A serine at the start of a helix marks this site on a bacterial acyl carrier protein. In this family, it is the residue that bears the phosphopantetheine arm. The binder facing it is a helical minibinder of 92 residues.

Target sequence: MTDQDIRQAISEELERIAPDIDFGAVDPTSDLREELDIDSMDFLNFITALHQRLGIDIPELDYPKLTTLDGAAAYVAKTLGESAA

Starting binder sequence: SREELRRLVAEYYRLDRYMLRLRKALSKVPEEDLEEVERKALEAIERMKSLIPKLIKVTGDPKAPAVVAARIAIHGLESAIAKAKARIAAQQ

A model of the two together, with the target as the first chain:
Amino acid sequence: MTDQDIRQAISEELERIAPDIDFGAVDPTSDLREELDIDSMDFLNFITALHQRLGIDIPELDYPKLTTLDGAAAYVAKTLGESAA
Amino acid sequence: SREELRRLVAEYYRLDRYMLRLRKALSKVPEEDLEEVERKALEAIERMKSLIPKLIKVTGDPKAPAVVAARIAIHGLESAIAKAKARIAAQQ
């Protein structure tokens, strides 16, 4: 998957949690929970959706790495690259 | 019991929303207010930590969604405290 494909998948799953997102206005380094006013259960649902969609395992210790768009994209790219090895 | 689980989950949601407000406050907190906002944040962390064993007991599951979400909330607020302190230290 390209970086653009990864970011598209992340955005689609976030839209399910917060359907009014204007992604052009979201700072990709800002905390998604604060930016999108989502609670911790919604964040857990987002991570669960990424696992199911992309077939990646996301250990709970890694959840803080997915709190920004850039962090989530980097995590997915790294994890998919490891799976290909 | 079912009523006990409902009560604990309601308390979880109320506390989680408060902790999100504290995260937002910490992101903008000026130096003169840091100690007070941090005190509130540490108190909220302890309250959420006290819910976890109760949620585990009533659900029978240490991986129940509310338990995992409670840990997410705790780590998020702990990270926000550390980030606020680092930001303020860098301004000195």

All structures and binding outcomes here come from a predictive model, and none is measured.

That serine is the target's S40, followed by hydrophobic M41, F43 and L44 and preceded by a largely acidic stretch containing D31, E34, D37 and D39. The binder lays helix 1 along the acidic stretch and helix 3 across the hydrophobic patch. Mutations are always in the binder, and each mutant is compared with the baseline, the best design so far.

The first mutant combines R to N at position 23 with I to H at position 72. On helix 1, R23 forms salt bridges with the target's D31 and E34 and leans on its R33; on helix 3, I72 nestles among target S40, F43, L44 and Y63. The pair is predicted to diminish binding sharply. The model cannot place this binder reliably, so there are no new contacts to read. A polar histidine may suit the hydrophobic patch poorly, but either mutation could be responsible.

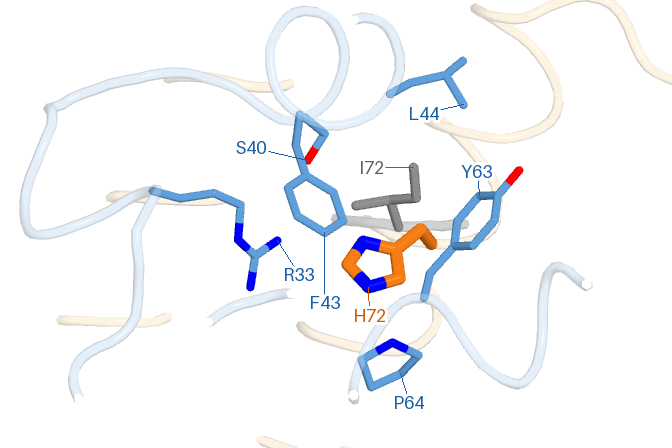
I to H at position 72, with the old side chain gray, the new one orange, and target residues including S40, F43, L44 and Y63 blue. Throughout, dashed lines are the polar contacts of just the one model drawn; the discussion ignores those that don't recur across predictions.

D to G at position 16 changes a helix 1 aspartate that hydrogen bonds to both the side chain and backbone of target S40, close to the like charge of D39. The result is a large predicted loss, with no dependable pose. Glycine has no side chain to make those bonds and tends to loosen helices, and both effects may contribute.

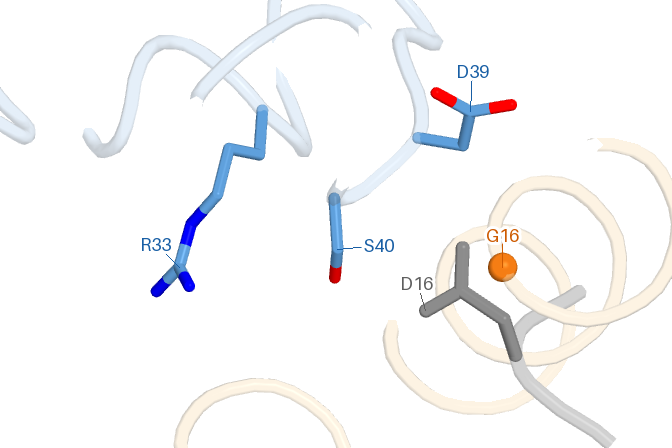
D to G at position 16, beside the target's R33, D39 and S40.

R to E at position 21 reverses a charge on helix 1, where the arginine has no lasting contact with the target. This mutant comes out ahead in the prediction and becomes the baseline. E21 lies near target D37, and the binder's R23 now rests against E34. Bringing like charges together hardly explains a gain; perhaps the glutamate helps by balancing an arginine-rich helix.

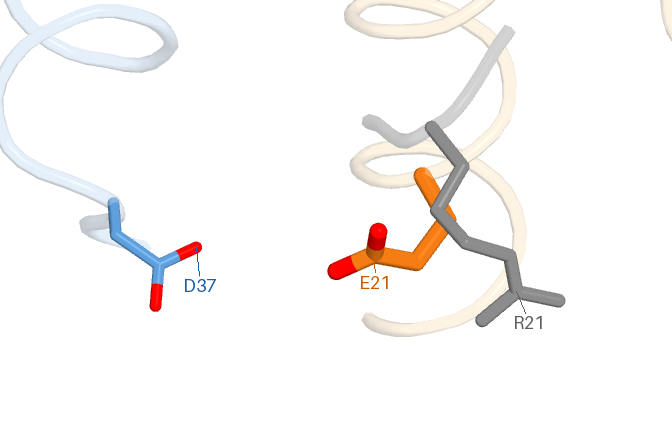
R to E at position 21, with the target's D37.

Next come K to Y at position 24 and I to V at position 72. K24 makes a salt bridge from helix 1 to target D37, while I72 covers the hydrophobic patch and has a backbone hydrogen bond to target R33. Together they are expected to reduce affinity greatly, and no trustworthy complex emerges. Losing the charge pair and shortening the hydrophobic side chain are both plausible causes.

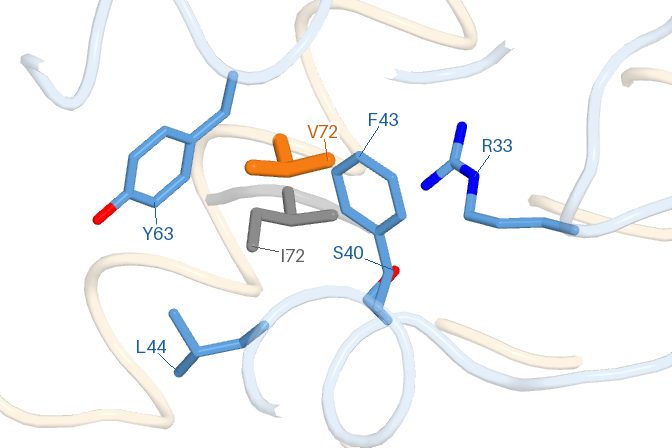
I to V at position 72, among the target's R33, S40, F43, L44 and Y63.

R to H at position 17 is paired with P to I at position 65. R17 also bridges to target D37, and P65, on helix 3, touches M41. The mutant underperforms badly in silico, and its placement is uncertain. A shorter, mostly neutral histidine would probably give up the salt bridge, and isoleucine might fit differently against M41, but the effects cannot be separated.

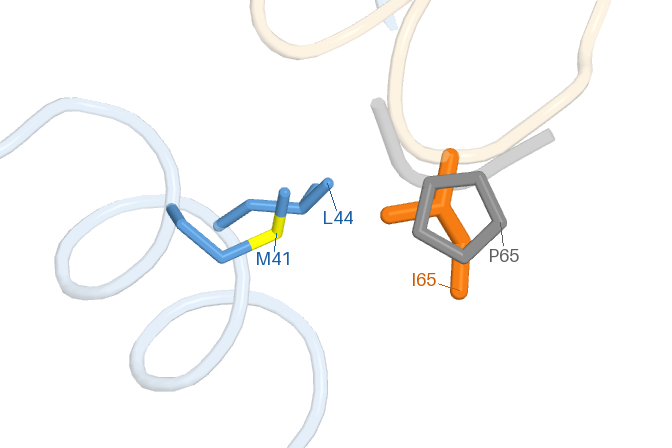
P to I at position 65, next to the target's M41 and L44.

V to L at position 37 enlarges a residue on the binder's helix 2 that has no consistent target contact. Predicted binding is essentially unchanged, so the baseline keeps valine. Leucine does not engage the target either, and the position seems to accommodate both.

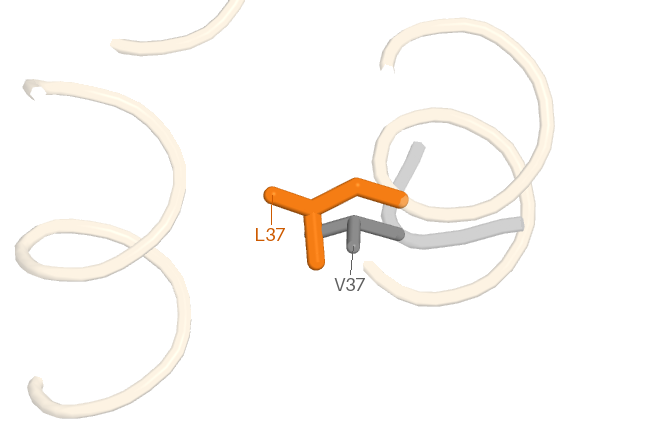
V to L at position 37, with no target residue near enough to draw.

D to S at position 16 puts a small hydroxyl in place of the carboxylate that bonds to and presses against target S40. The predicted loss is severe, and the model finds no convincing binding mode. Since serine can hydrogen bond too, polarity alone appears insufficient; aspartate's reach and geometry probably matter.

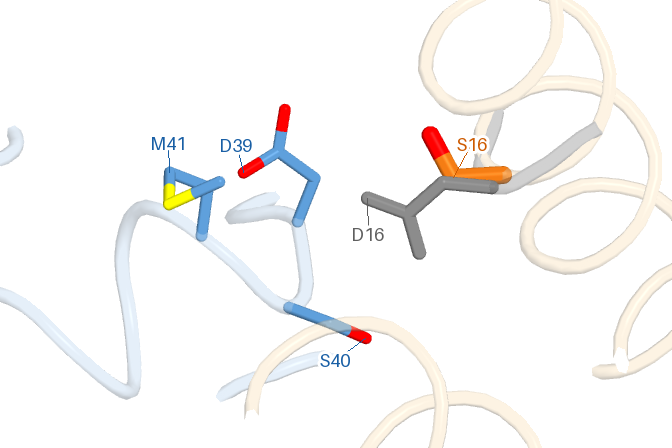
D to S at position 16, overlaid on the earlier design's pose, with the target's D39, S40 and M41.

Another mutant carries Y to Q at position 13 and L to M at position 20, both on helix 1. Y13 lies against the target's M41, and L20 against its D37. It comes out behind in the prediction. Q13 loses hold of M41, while M20 spreads over target D37, I38 and D39; the binder's R23 also loses its bridge to D31 and its packing with E34. Either reduced cover for M41 or a shift along the loop could account for the loss.

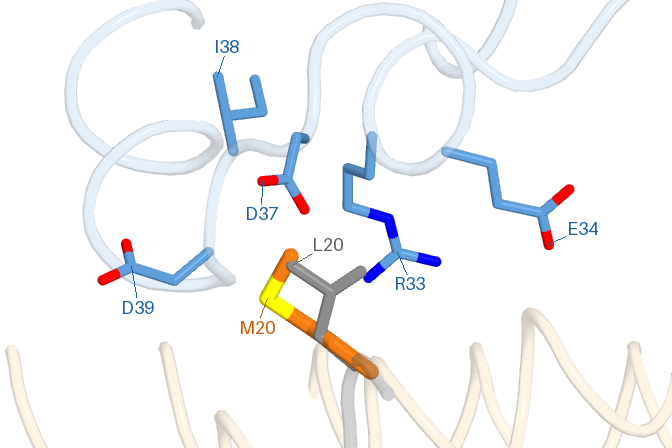
L to M at position 20, with the target's R33, E34, D37, I38 and D39.

P to E at position 53 replaces a helix 2 proline that makes no regular contact with the target. It is predicted to boost binding and joins E21 in the baseline. E53 also stays off the target, but the binder's Y12 gains a hydrogen bond to the backbone of M41. The benefit is presumably indirect, with glutamate allowing a more regular helix than proline does.

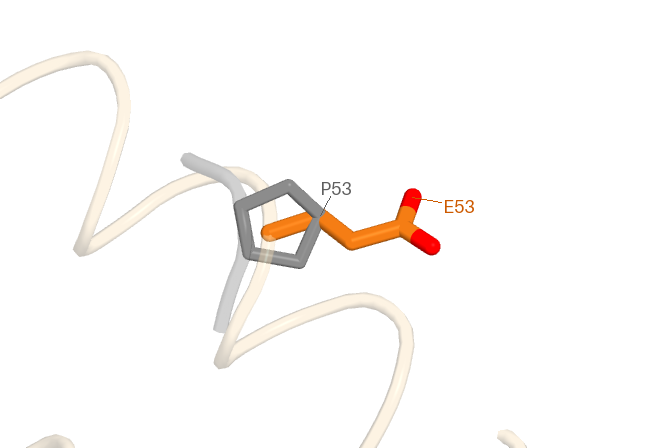
P to E at position 53, with no target residue within drawing distance.

L to M at position 20 now appears alone, in a baseline where the leucine touches target R33, E34 and D37. It is expected to reduce affinity. Methionine again lies along D37, I38 and D39, leaving R33 and E34, and the binder's R23 no longer rests on E34. Branched leucine seems to fit better here, and this mutation may explain some of the earlier double mutant's loss.

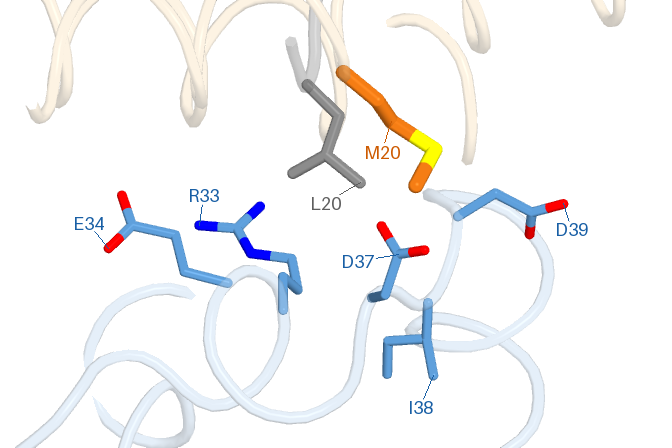
L to M at position 20, shown against the target's R33, E34 and D37 through D39.

D to P at position 16 exchanges an aspartate that, in this baseline, bridges to target R33 and touches D39 besides bonding to S40. The mutant falls far behind in the prediction. Proline contacts D39 and M41 but makes none of those polar bonds. The binder's R17 gains a hydrogen bond to the D37 backbone, while its Y12 and P65 lose M41. As with glycine and serine, the missing carboxylate is the likely problem, perhaps compounded by helix distortion.

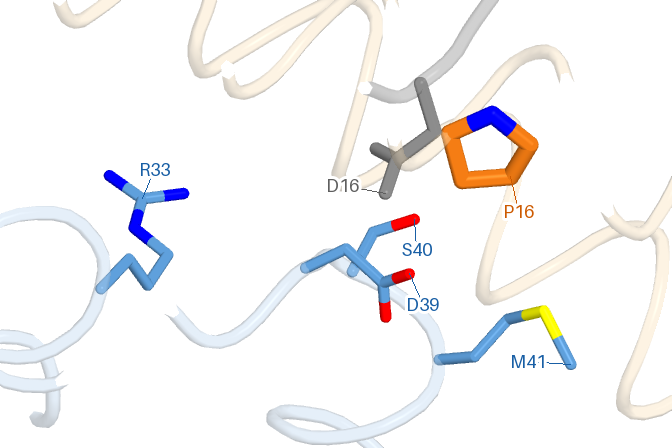
D to P at position 16, near the target's R33, D39, S40 and M41.

R to M at position 23 comes with V to L at position 37. R23 pairs with target D31 and E34 but sits near the positive R33, whereas V37 is off the interface. This mutant outperforms the baseline in silico, and both mutations are carried forward. M23 lies against R33 and E34, the binder's D16 settles onto S40, and L37 remains uninvolved. Because L37 alone made no difference earlier, methionine is the likelier contributor, probably by keeping the packing while removing repulsion from R33.

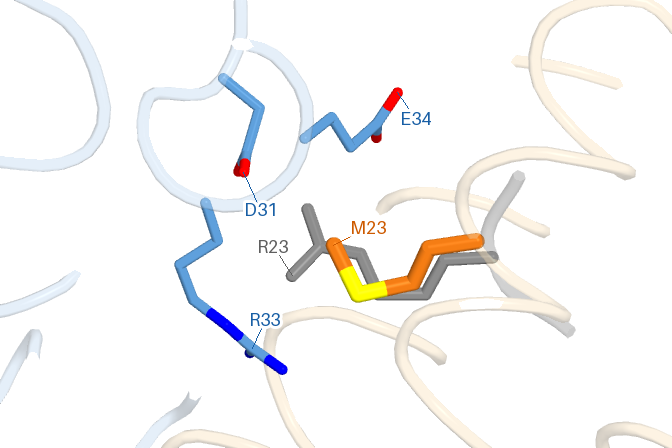
R to M at position 23, facing the target's D31, R33 and E34.

I to V at position 72, by itself, trims a carbon from the side chain seated among target S40, F43, L44 and Y63. The outcome is a predicted loss. Valine keeps S40 and F43 and makes a backbone hydrogen bond to R33, but it no longer reaches L44 or Y63, suggesting that it underfills the patch.

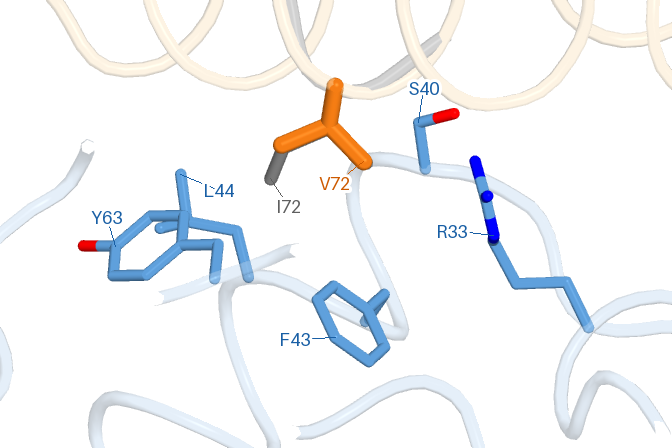
I to V at position 72, with target residues including F43, L44 and Y63.

I to Y at position 72 and H to I at position 75 alter neighboring turns of helix 3, where I72 occupies that same patch and H75 rests on target P64. Affinity is expected to drop steeply. Tyrosine extends to target R33 and T67 but leaves L44, I75 only grazes P64, and the binder's Y12 loses its bond to M41. An oversized ring and poorer contact with P64 may each play a part.

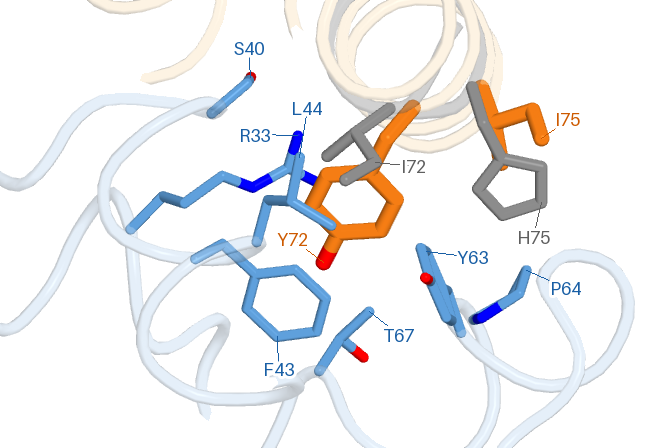
I to Y at position 72 and H to I at position 75, with target residues including R33, F43, Y63, P64 and T67.

K to E at position 24 reverses the charge of a lysine that lies along target E34 and pairs with D37. It is predicted to diminish binding greatly. E24 keeps neither interaction and places a negative charge near D37, so attraction has probably become repulsion.

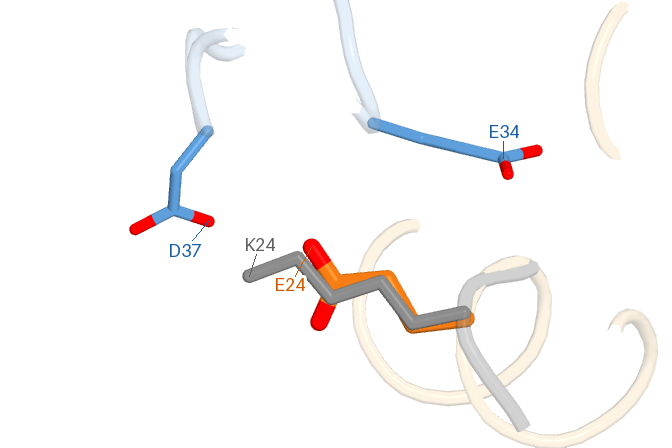
K to E at position 24, opposite the target's E34 and D37.

I to W at position 72 puts an indole where isoleucine meets target S40, F43, L44 and Y63. The mutant underperforms in silico. Tryptophan adds R33, P64 and T67, and helix 1 picks up contacts too, but L44 is lost from this position and the binder's P65 parts from M41. Valine, tyrosine and tryptophan all miss L44, which suggests that shape matters more than bulk.

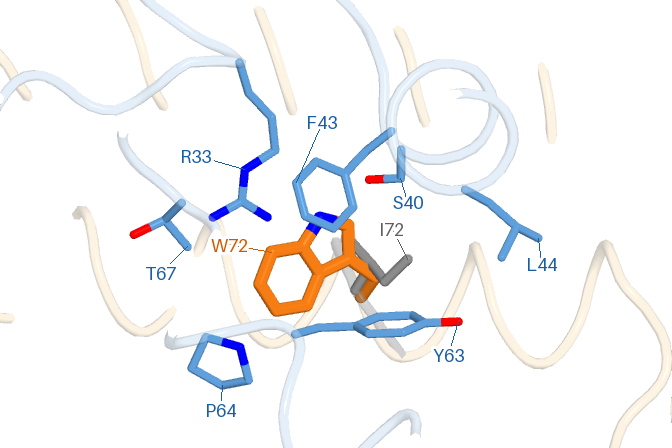
I to W at position 72, amid target residues including R33, L44, Y63, P64 and T67.

A to V at position 69 adds branching to a helix 3 residue lying against target S40 and M41. A large predicted loss follows. Valine keeps both and reaches L44, but the binder's Y12 and P65 lose M41, and its D16 sits less snugly on S40. The extra bulk probably wedges the surfaces apart.

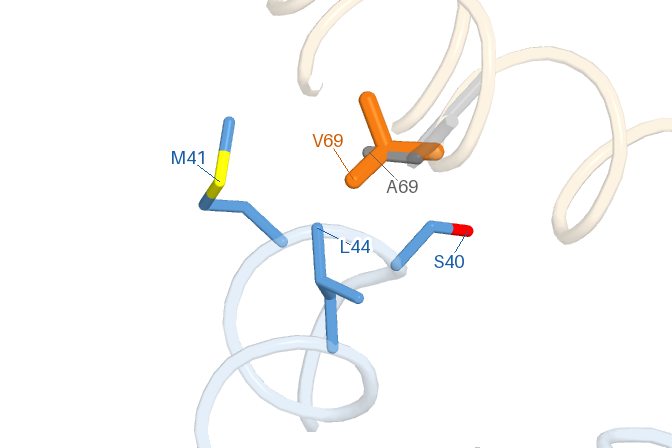
A to V at position 69, beside the target's S40, M41 and L44.

The best design overall carries R to E at position 21, R to M at position 23, V to L at position 37 and P to E at position 53. It comes out far ahead of the start in the prediction, with a confidently modelled interface.

Final binder sequence: SREELRRLVAEYYRLDRYMLELMKALSKVPEEDLEELERKALEAIERMKSLIEKLIKVTGDPKAPAVVAARIAIHGLESAIAKAKARIAAQQ

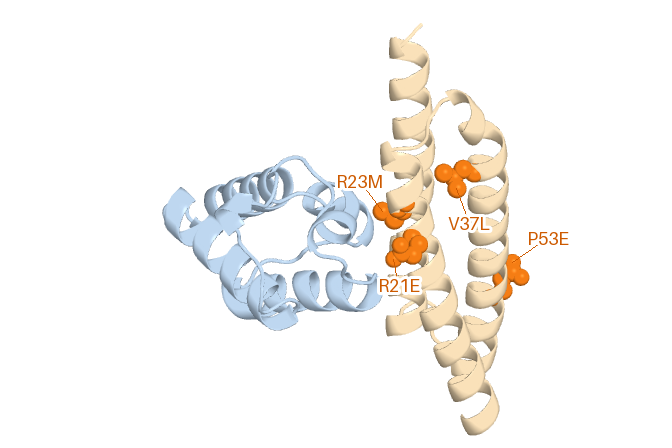
The final complex, with the target pale blue, the binder pale orange and the side chains that differ from the start as orange spheres.

The predictions favor a binder that meets target S40 with an aspartate at position 16, fills the patch of F43, L44 and Y63 with isoleucine at 72, and stays close through a small alanine at 69. Along the acidic stretch, they prefer lysine at 24 for D37, leucine at 20, and probably neutral methionine at 23 beside R33. The binder's R17 on D37, Y13 and P65 on M41, and H75 on P64 look worth keeping, though each is changed only in a double mutant. Outside the main contacts, glutamates at 21 and 53 are favored. The changes to avoid, by these predictions, are removing the carboxylate at 16, placing a negative charge at 24, adding bulk at 69, and either shrinking 72 or making it aromatic.